# Designing a nanobody against a SnoaL-like protein

The starting design is a nanobody (VHH) of 121 residues, and the model cannot place it on the target with any confidence. The target is a SnoaL-like domain-containing protein from Bacteroidota, possibly one domain of a longer chain. Every structure and binding effect here comes from computation, not measurement.

Target sequence: MTNDKFRIVFEKYLDAFAKESPAEQEQLLNSSVAEDVIFTNPGVDGRGRSSLLAHATGFQKKFPGGYFRVNWFRQQHGQLLSEWTQYDQQGQALFTAHSYGRLNEDGLLIHLAGFWADGAV

Starting design: QVQLVESGGGLVQAGGSLRLSCAASGFTSSSAVIAWYRQAPGKEREWVAAIEGRISFPRYADSVKGRFTISRDNAKNTVYLQMNSLKPEDTAVYYCNVNLPDRGGNIYTYWGQGTQVTVSA

Here is the predicted structure of the unmutated complex.
């Protein structure tokens, strides 16, 4: 898979969080993450595409109109590292974090890990 | 407690320079988006510059690109705004701002008290 394809798949995964319709979120996740995906971040240690869909749906409830943009992207050996920023509906940058990802041979994300520091720690 | 304290404002002639500081405490700034905003009399507060992530990724409003440089010193938990080639239209109260996530991804917004910058013709 070329570097452009890895980035496209990762951005599709991020874009799933930006859709208000759970059906649209599911369509994007079906084409970006594996059914048995492992996903973690400071607040979540989860498995499975359906669990990830619930997380994405919850994101839109907390941040209506929120979205993510990639600042930079690196890949090697089926692994990716990216820095991204979360934006509110008005386009204000909220915070920046990093993600690791690993893709399977079919080009779907099988492992996603997000990293950010707790604000008050 | 999260605190932001701006300093470095003052009176300067057009074409001159000032360096603003935003001293932050009560949080780890390496993951935070720290931004400078400014508010001129009778105008809405406008975004000026932001620095994102641990590896500094600066962003600027078009009106200040090439003249202003944002930087951070993580050891001092301080963000700087170097303002060069100042113009009378840069006259404003300058505020620093931070958005901090908790473990669950809720975002909390904090503002400093501001520092006055006045640029004489």
């Amino acid at each position: 898979m070329t570097n452009d394809k890895f980035r496209i798949v990762f951005e599709k995964y991020l874009d799933a969080f930006a859709k208000e319709s759970p059906a649209e979120q599911e369509q994007l996740l079906n084409s970006s993450v594996a059914e048995d995906v492992i996903f973690t971040n400071p607040g979540v240690d989860g498995r499975g595409r359906s669990s990830l869909l619930a997380h994405a749906t919850g994101f839109q409830k907390k941040f209506p109109g929120g979205y993510f943009r990639v600042n930079w992207f690196r890949q090697q050996h089926g692994q990716l590292l990216s820095e991204w920023t979360q934006y509110d509906q008005q386009g204000q940058a909220l915070f920046t974090a990093h993600s690791y990802g690993r893709l399977n041979e079919d080009g779907l994300l099988i492992h996603l890990a997000g990293f950010w520091a707790d604000g008050a720690v | 407690q999260v605190q932001l304290v701006e300093s470095g404002g003052g009176l300067v002639q057009a074409g001159g320079s000032l360096r603003l500081s935003c001293a932050a405490s009560g949080f780890t700034s390496s993951s935070a988006v720290i931004a400078w905003y400014r508010q001129a009399p009778g105008k809405e507060r406008e975004w000026v510059a932001a620095i994102e992530g641990r590896i500094s990724f600066p962003r600027y409003a078009d009106s200040v690109k090439g003249r202003f440089t944002i930087s951070r010193d993580n050891a001092k938990n301080t963000v700087y705004l170097q303002m060069n080639s100042l113009k009378p239209e840069d006259t404003a109260v300058y505020y620093c701002n931070v958005n901090l996530p908790d473990r669950g991804g809720n975002i909390y917004t904090y503002w400093g008290q501001g520092t006055q910058v006045t640029v004489s013709a």

Residues are numbered sequentially along each chain, not by an antibody scheme. Each design is built on the current lead, the best so far, and compared with it.

## E to Q at position 52

E to Q at position 52 on the binder: predicted binding is about flat. The CDR2 glutamine hydrogen-bonds to target Y87 and rests against A93, but removing the charge brings no clear benefit. The starting design remains the current lead.

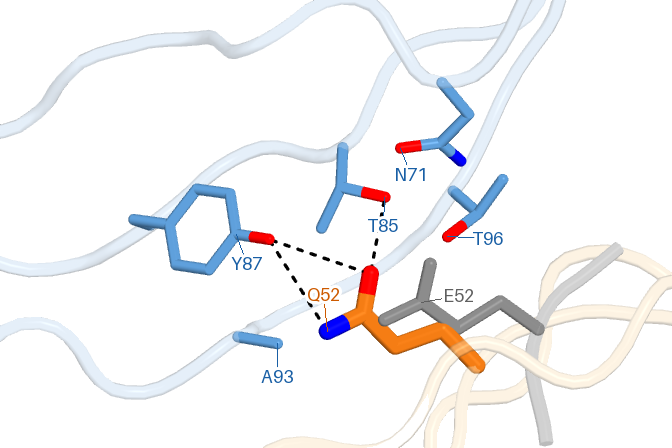
E to Q at position 52 near target T85, Y87 and A93, with the old side chain gray, the new one orange and target residues blue. Throughout, dashed lines are the polar contacts of just the one model drawn; the text follows the consensus of the predictions, so the two can differ.

## I to F at position 107

Where I to F is made at position 107, the binder's predicted affinity slips. Neither version has a reliable placement, so contacts cannot explain why the larger CDR3 side chain fares worse. Isoleucine stays.

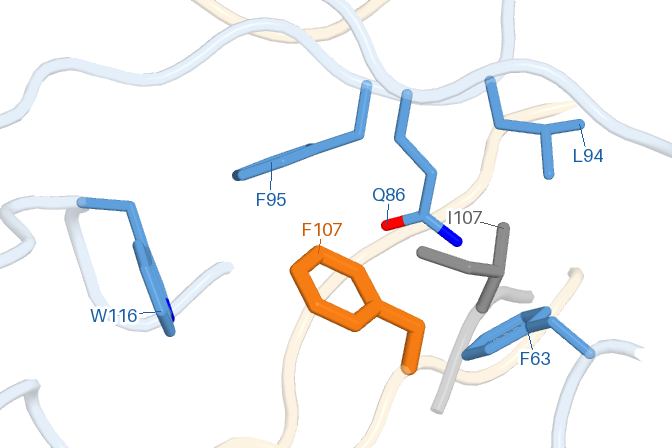
I to F at position 107, with target F63, L94, F95 and W116.

## P to V at position 101

Let's talk about P to V at position 101. It is predicted to help binding, and the design becomes the current lead. The previously unplaced binder now has a defined pose, with this CDR3 valine against target F95 and W116 and its backbone hydrogen-bonded to that of G119. A compact hydrophobic group suits these aromatic neighbors, and replacing proline may also free the loop to fit better.

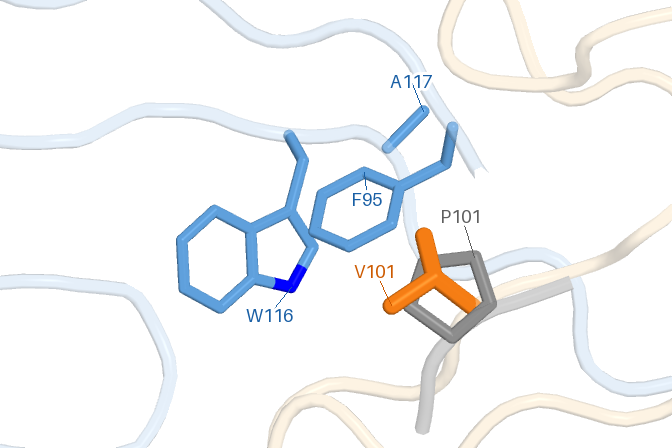
P to V at position 101, with target F95, W116 and A117.

## N to W at position 99

N to W at position 99 on the binder: predicted binding is far down. The CDR3 asparagine hydrogen-bonds to the backbone of target A93 and lies against L94. With tryptophan, the model loses track of the pose, perhaps because the bulky ring can neither fit nor reproduce that bond. Asparagine stays.

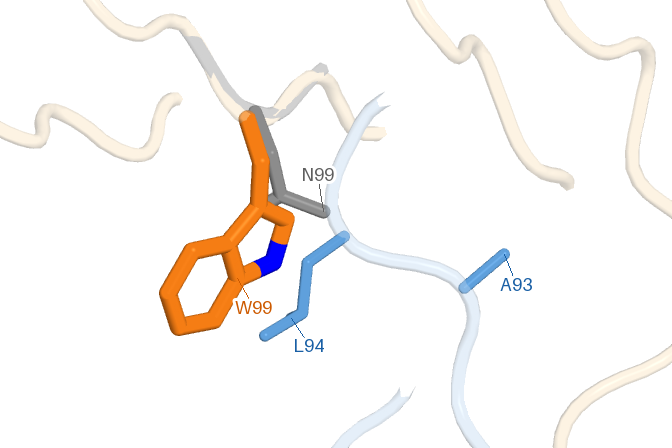
N to W at position 99, laid onto the earlier design's pose, with target A93 and L94.

## E to F at position 52

With E to F at position 52, predicted affinity climbs, making this the current lead. Glutamate hydrogen-bonds to target T85 and Y87 while touching T85 and A93. Phenylalanine gives up those bonds and lies across N71, T85 and A93. Elsewhere, the backbone of binder R54 gains a hydrogen bond to target E83, and binder Y37 loses contact with target Q92. Covering this patch with a ring seems worth more than the polar bonds it replaces.

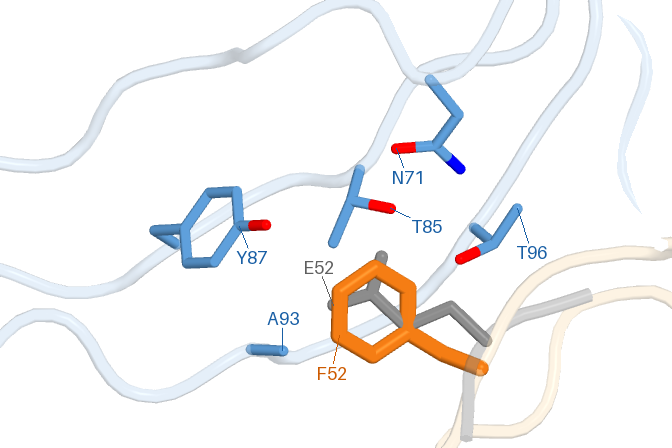
E to F at position 52, with target N71, T85, Y87 and A93.

## S to H at position 31 and V to T at position 33

Consider S to H at position 31 together with V to T at position 33, both in CDR1. The pair is predicted to hurt binding and is dropped. Serine hydrogen-bonds to the backbone of target T96 and A117, whereas histidine bonds to H98 and leans on W116 and A117. Valine nestles against target A93, L94 and F95, but threonine only grazes F95 and T96.

Binder Y37 and N99 gain hydrogen bonds, while R54 loses its own. Lost backbone pairing or weaker hydrophobic contact could each be responsible.

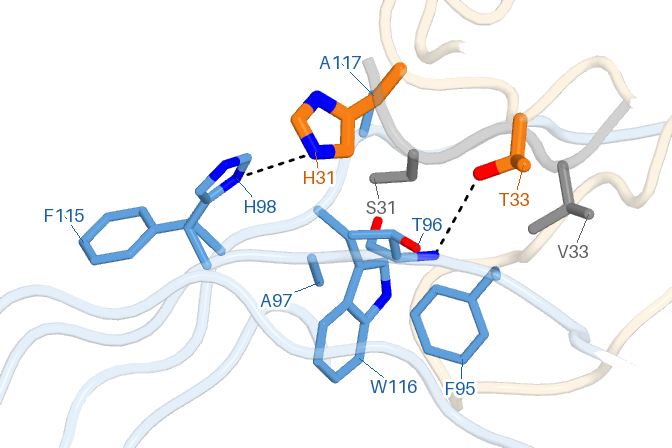
S to H at position 31 and V to T at position 33, with target F95, T96, H98, W116 and A117.

## V to H at position 33

V to H at position 33 on the binder: predicted binding is sharply down. Valine's contacts with target A93, L94 and F95 give way to an uncertain pose. A larger, polar ring probably suits this nonpolar patch poorly, and valine stays.

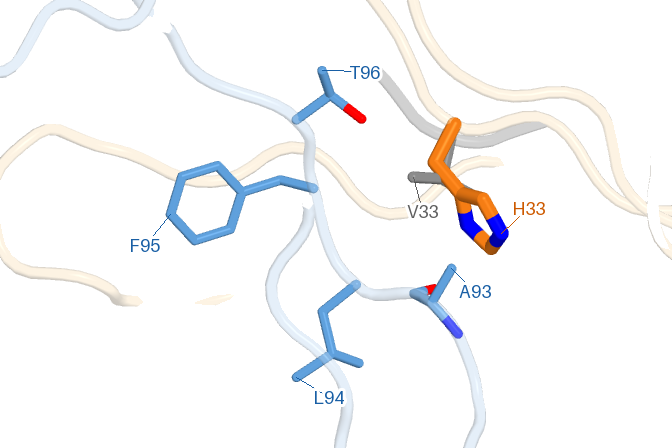
V to H at position 33, laid onto the earlier design's pose, with target A93, L94, F95 and T96.

## R to L at position 103

Where R to L is made at position 103, predicted affinity plunges. The CDR3 arginine lies along target P42 and D118, with a backbone hydrogen bond to G43. The leucine design has no dependable placement. Arginine's reach, and perhaps its positive charge near D118, may be what matters, and it is retained.

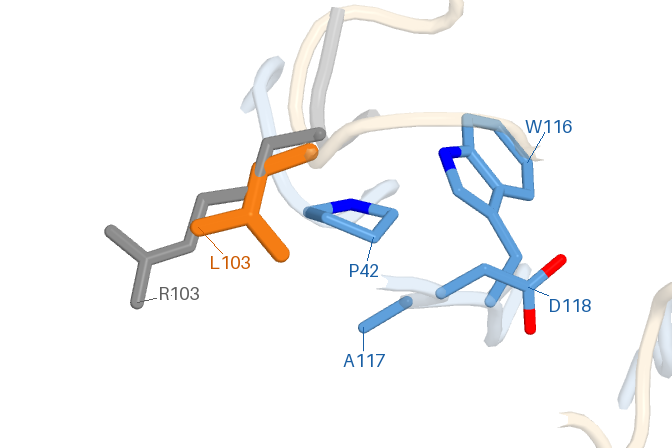
R to L at position 103, with target P42, W116 and D118.

## V to N at position 101

Now take V to N at position 101. It is predicted to hurt binding badly. Valine sits against target F95 and W116, while asparagine leaves the pose unresolved. The side chains are similar in size, so the likely problem is a polar amide among aromatic rings. The current lead is unchanged.

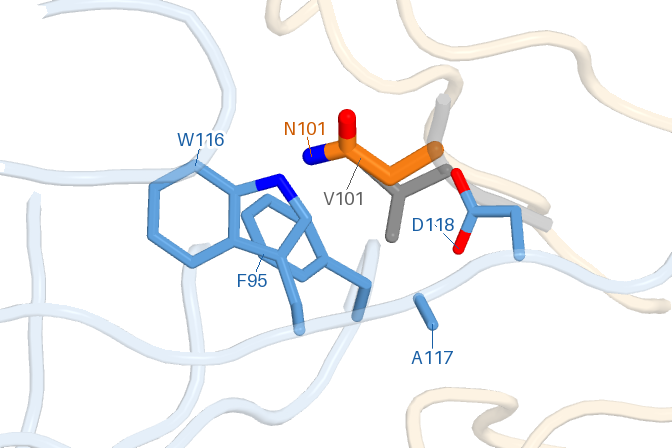
V to N at position 101, with target F95 and W116.

## F to R at position 52

F to R at position 52 on the binder: predicted binding is far down. The ring's contacts with target N71, T85 and A93 are lost, and no convincing pose remains. A flexible, charged chain seems a poor substitute for a flat hydrophobic surface, so phenylalanine stays.

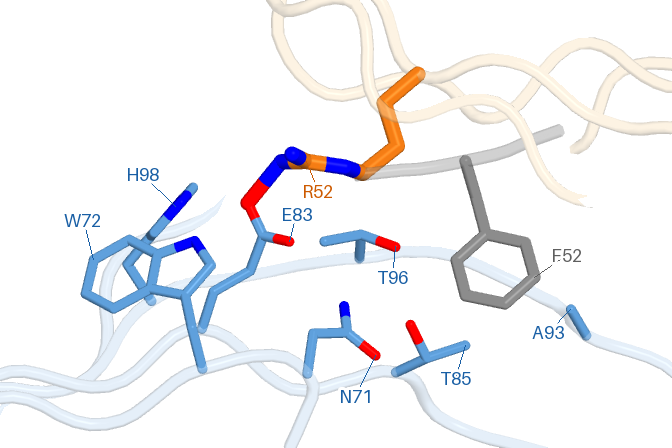
F to R at position 52, with target N71, E83, T85 and A93.

## V to T at position 33 and G to V at position 105

With V to T at position 33 and G to V at position 105, predicted affinity falls steeply. In the current lead, V33 meets target A93, L94 and F95, and G105 in CDR3 only brushes K62, F63 and W116. The double mutant cannot be placed reliably and is dropped. Threonine adds polarity and valine restricts a flexible loop position, but their effects cannot be separated.

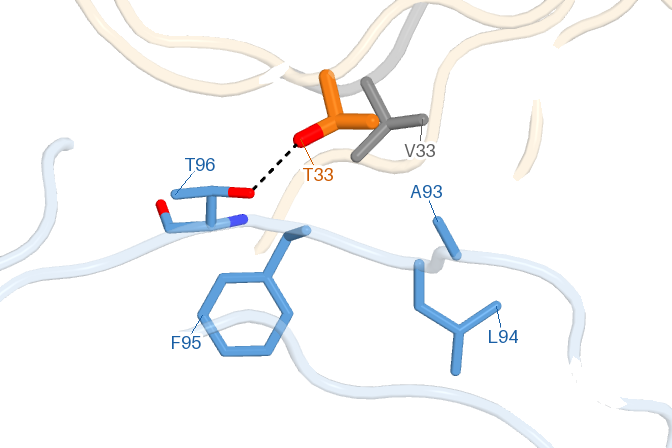
V to T at position 33, with target A93, L94, F95 and T96.

## R to S at position 54 and L to V at position 100

Let's talk about R to S at position 54 with L to V at position 100. Together they are predicted to help binding, giving a new current lead. In CDR2, arginine bonds to target E83 only through its backbone. Serine keeps that bond and adds side-chain hydrogen bonds to W72 and E83.

In CDR3, valine touches target G119 just as leucine does, and binder T28 gains a backbone hydrogen bond to G119. Serine's new bonds are a plausible explanation, though neither mutation is tested alone.

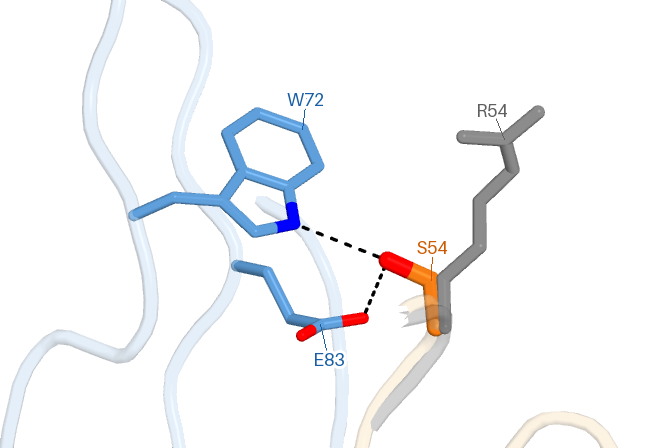
R to S at position 54, with target W72 and E83.

## I to E at position 55 and T to K at position 109

I to E at position 55 and T to K at position 109 on the binder: predicted binding is up, and both are carried into the current lead. Neither original residue has a lasting target contact. The CDR2 glutamate only skims target W72, the CDR3 lysine only skims L94, and binder G104 loses its backbone hydrogen bond to target K62. These contacts do not explain the gain.

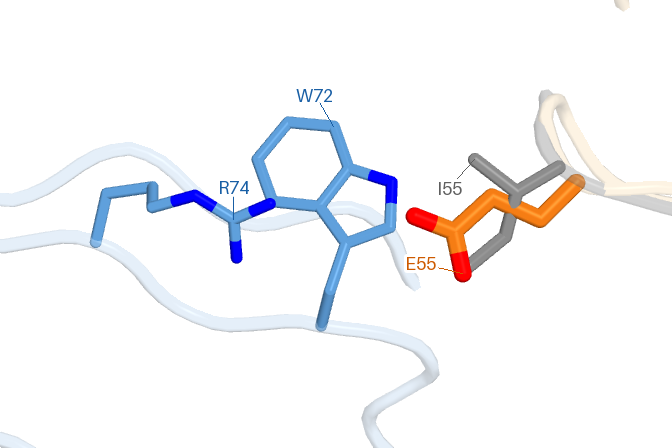
I to E at position 55, with target W72 and R74.

## F to E at position 52 and V to P at position 101

Where F to E at position 52 and V to P at position 101 restore the starting residues, predicted affinity drops heavily, and the pair is discarded. Phenylalanine now covers target T85, Y87 and A93. Glutamate touches Y87 and A93 and hydrogen-bonds to Y87, but loses T85.

Proline keeps valine's contacts with target F95, W116 and G119, and binder Y37 and N99 even add contacts. The outcome agrees with the earlier single mutations and shows that similar contacts can hide a very different predicted fit.

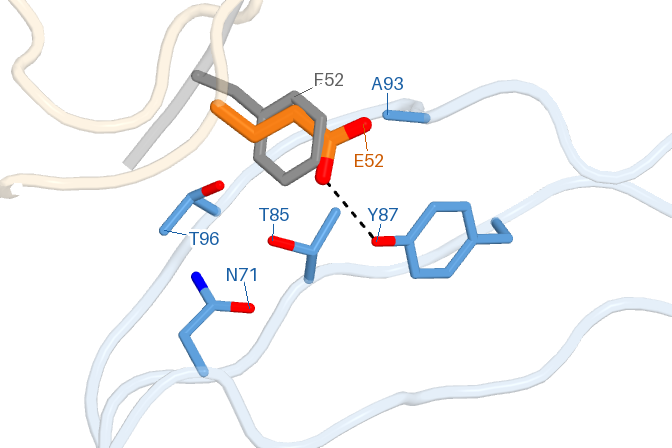
F to E at position 52, with target T85, Y87 and A93.

## F to W at position 57 and R to M at position 59

Next are F to W at position 57 and R to M at position 59, both in CDR2. They leave predicted binding about the same, and the current lead stands. Tryptophan keeps the contact with target N71 and adds a hydrogen bond to E83. Methionine settles against target Y87, which arginine hardly reaches.

Binder G104 regains its bond to target K62, but binder T28 and R103 lose contacts with target D118. The gains and losses may cancel.

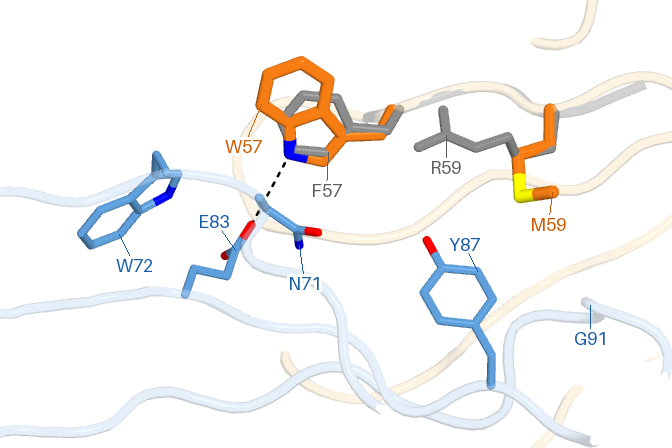
F to W at position 57 and R to M at position 59, with target N71, E83 and Y87.

## T to S at position 28 and V to L at position 101

T to S at position 28 and V to L at position 101 on the binder: predicted binding is far down, and neither is kept. In CDR1, serine preserves threonine's backbone bond to target G119 but loses the close packing there and the hydrogen bond to the D118 backbone. Leucine keeps valine's contacts, although the backbone of binder R103 loses its bond to target W116. The missing methyl at 28, the extra bulk at 101, or both may loosen the fit.

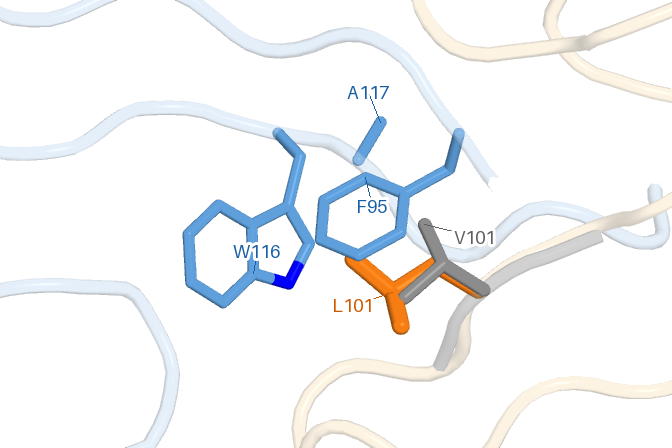
V to L at position 101, with target F95, W116 and A117.

## V to T at position 33 and V to M at position 101

With V to T at position 33 and V to M at position 101, predicted affinity falls a long way, and the pair is dropped. Threonine keeps target A93 and L94 but loses F95. Methionine still meets F95 and W116 but lacks the backbone bond to G119.

Binder G26 and T28 also lose their hydrogen bonds to the target's C-terminal tail, while G104 gains one to K62. The longer methionine may displace that tail, though threonine could share the blame.

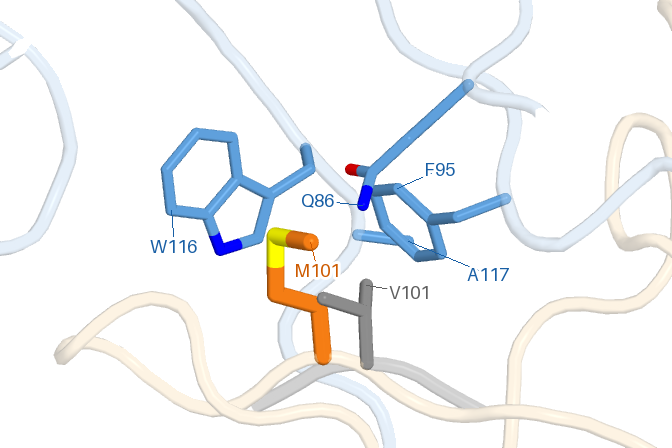
V to M at position 101, with target F95, W116 and A117.

## The final design

The best design overall carries E to F at position 52, R to S at 54, I to E at 55, L to V at 100, P to V at 101 and T to K at 109. It is predicted to bind far better than the start, with a confidently modelled interface.

Final design: QVQLVESGGGLVQAGGSLRLSCAASGFTSSSAVIAWYRQAPGKEREWVAAIFGSESFPRYADSVKGRFTISRDNAKNTVYLQMNSLKPEDTAVYYCNVNVVDRGGNIYKYWGQGTQVTVSA

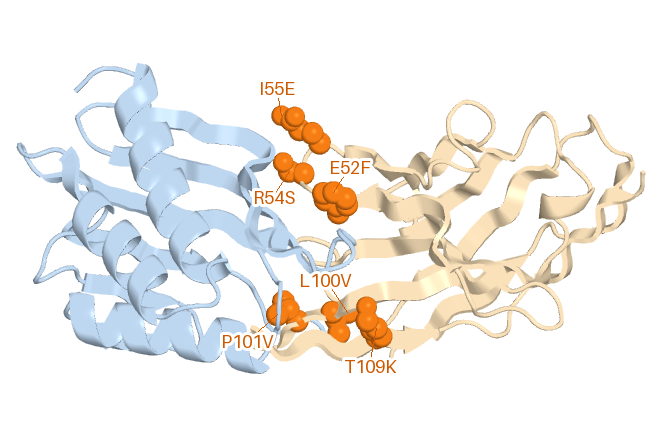
The whole final complex, with the target pale blue, the binder pale orange and side chains that differ from the start as orange spheres.

## What this target wants from a binder

The predictions favor compact hydrophobic side chains around target L94, F95 and W116. Binder V33 meets A93, L94 and F95, V101 meets F95 and W116, and I107 meets F63, L94 and F95. They also favor phenylalanine at binder position 52, over target T85, Y87 and A93.

Hydrogen bonds, many to the target's backbone, surround this core. Binder G26, T28 and V101 hold the target's tail, S31 pairs with T96, and N99 bonds to A93 and L94. The long R103 reaches target P42, G43 and D118. The small hydroxyl of S54 suits target W72 and E83, although its benefit, like any from V100, E55 or K109, appears only in a paired mutation.

The predictions disfavor charge at binder position 52, asparagine or proline at 101, histidine at 33, tryptophan at 99, leucine at 103 and phenylalanine at 107. Threonine at 33 and longer side chains at 101 also look risky, but that evidence comes only from double mutants.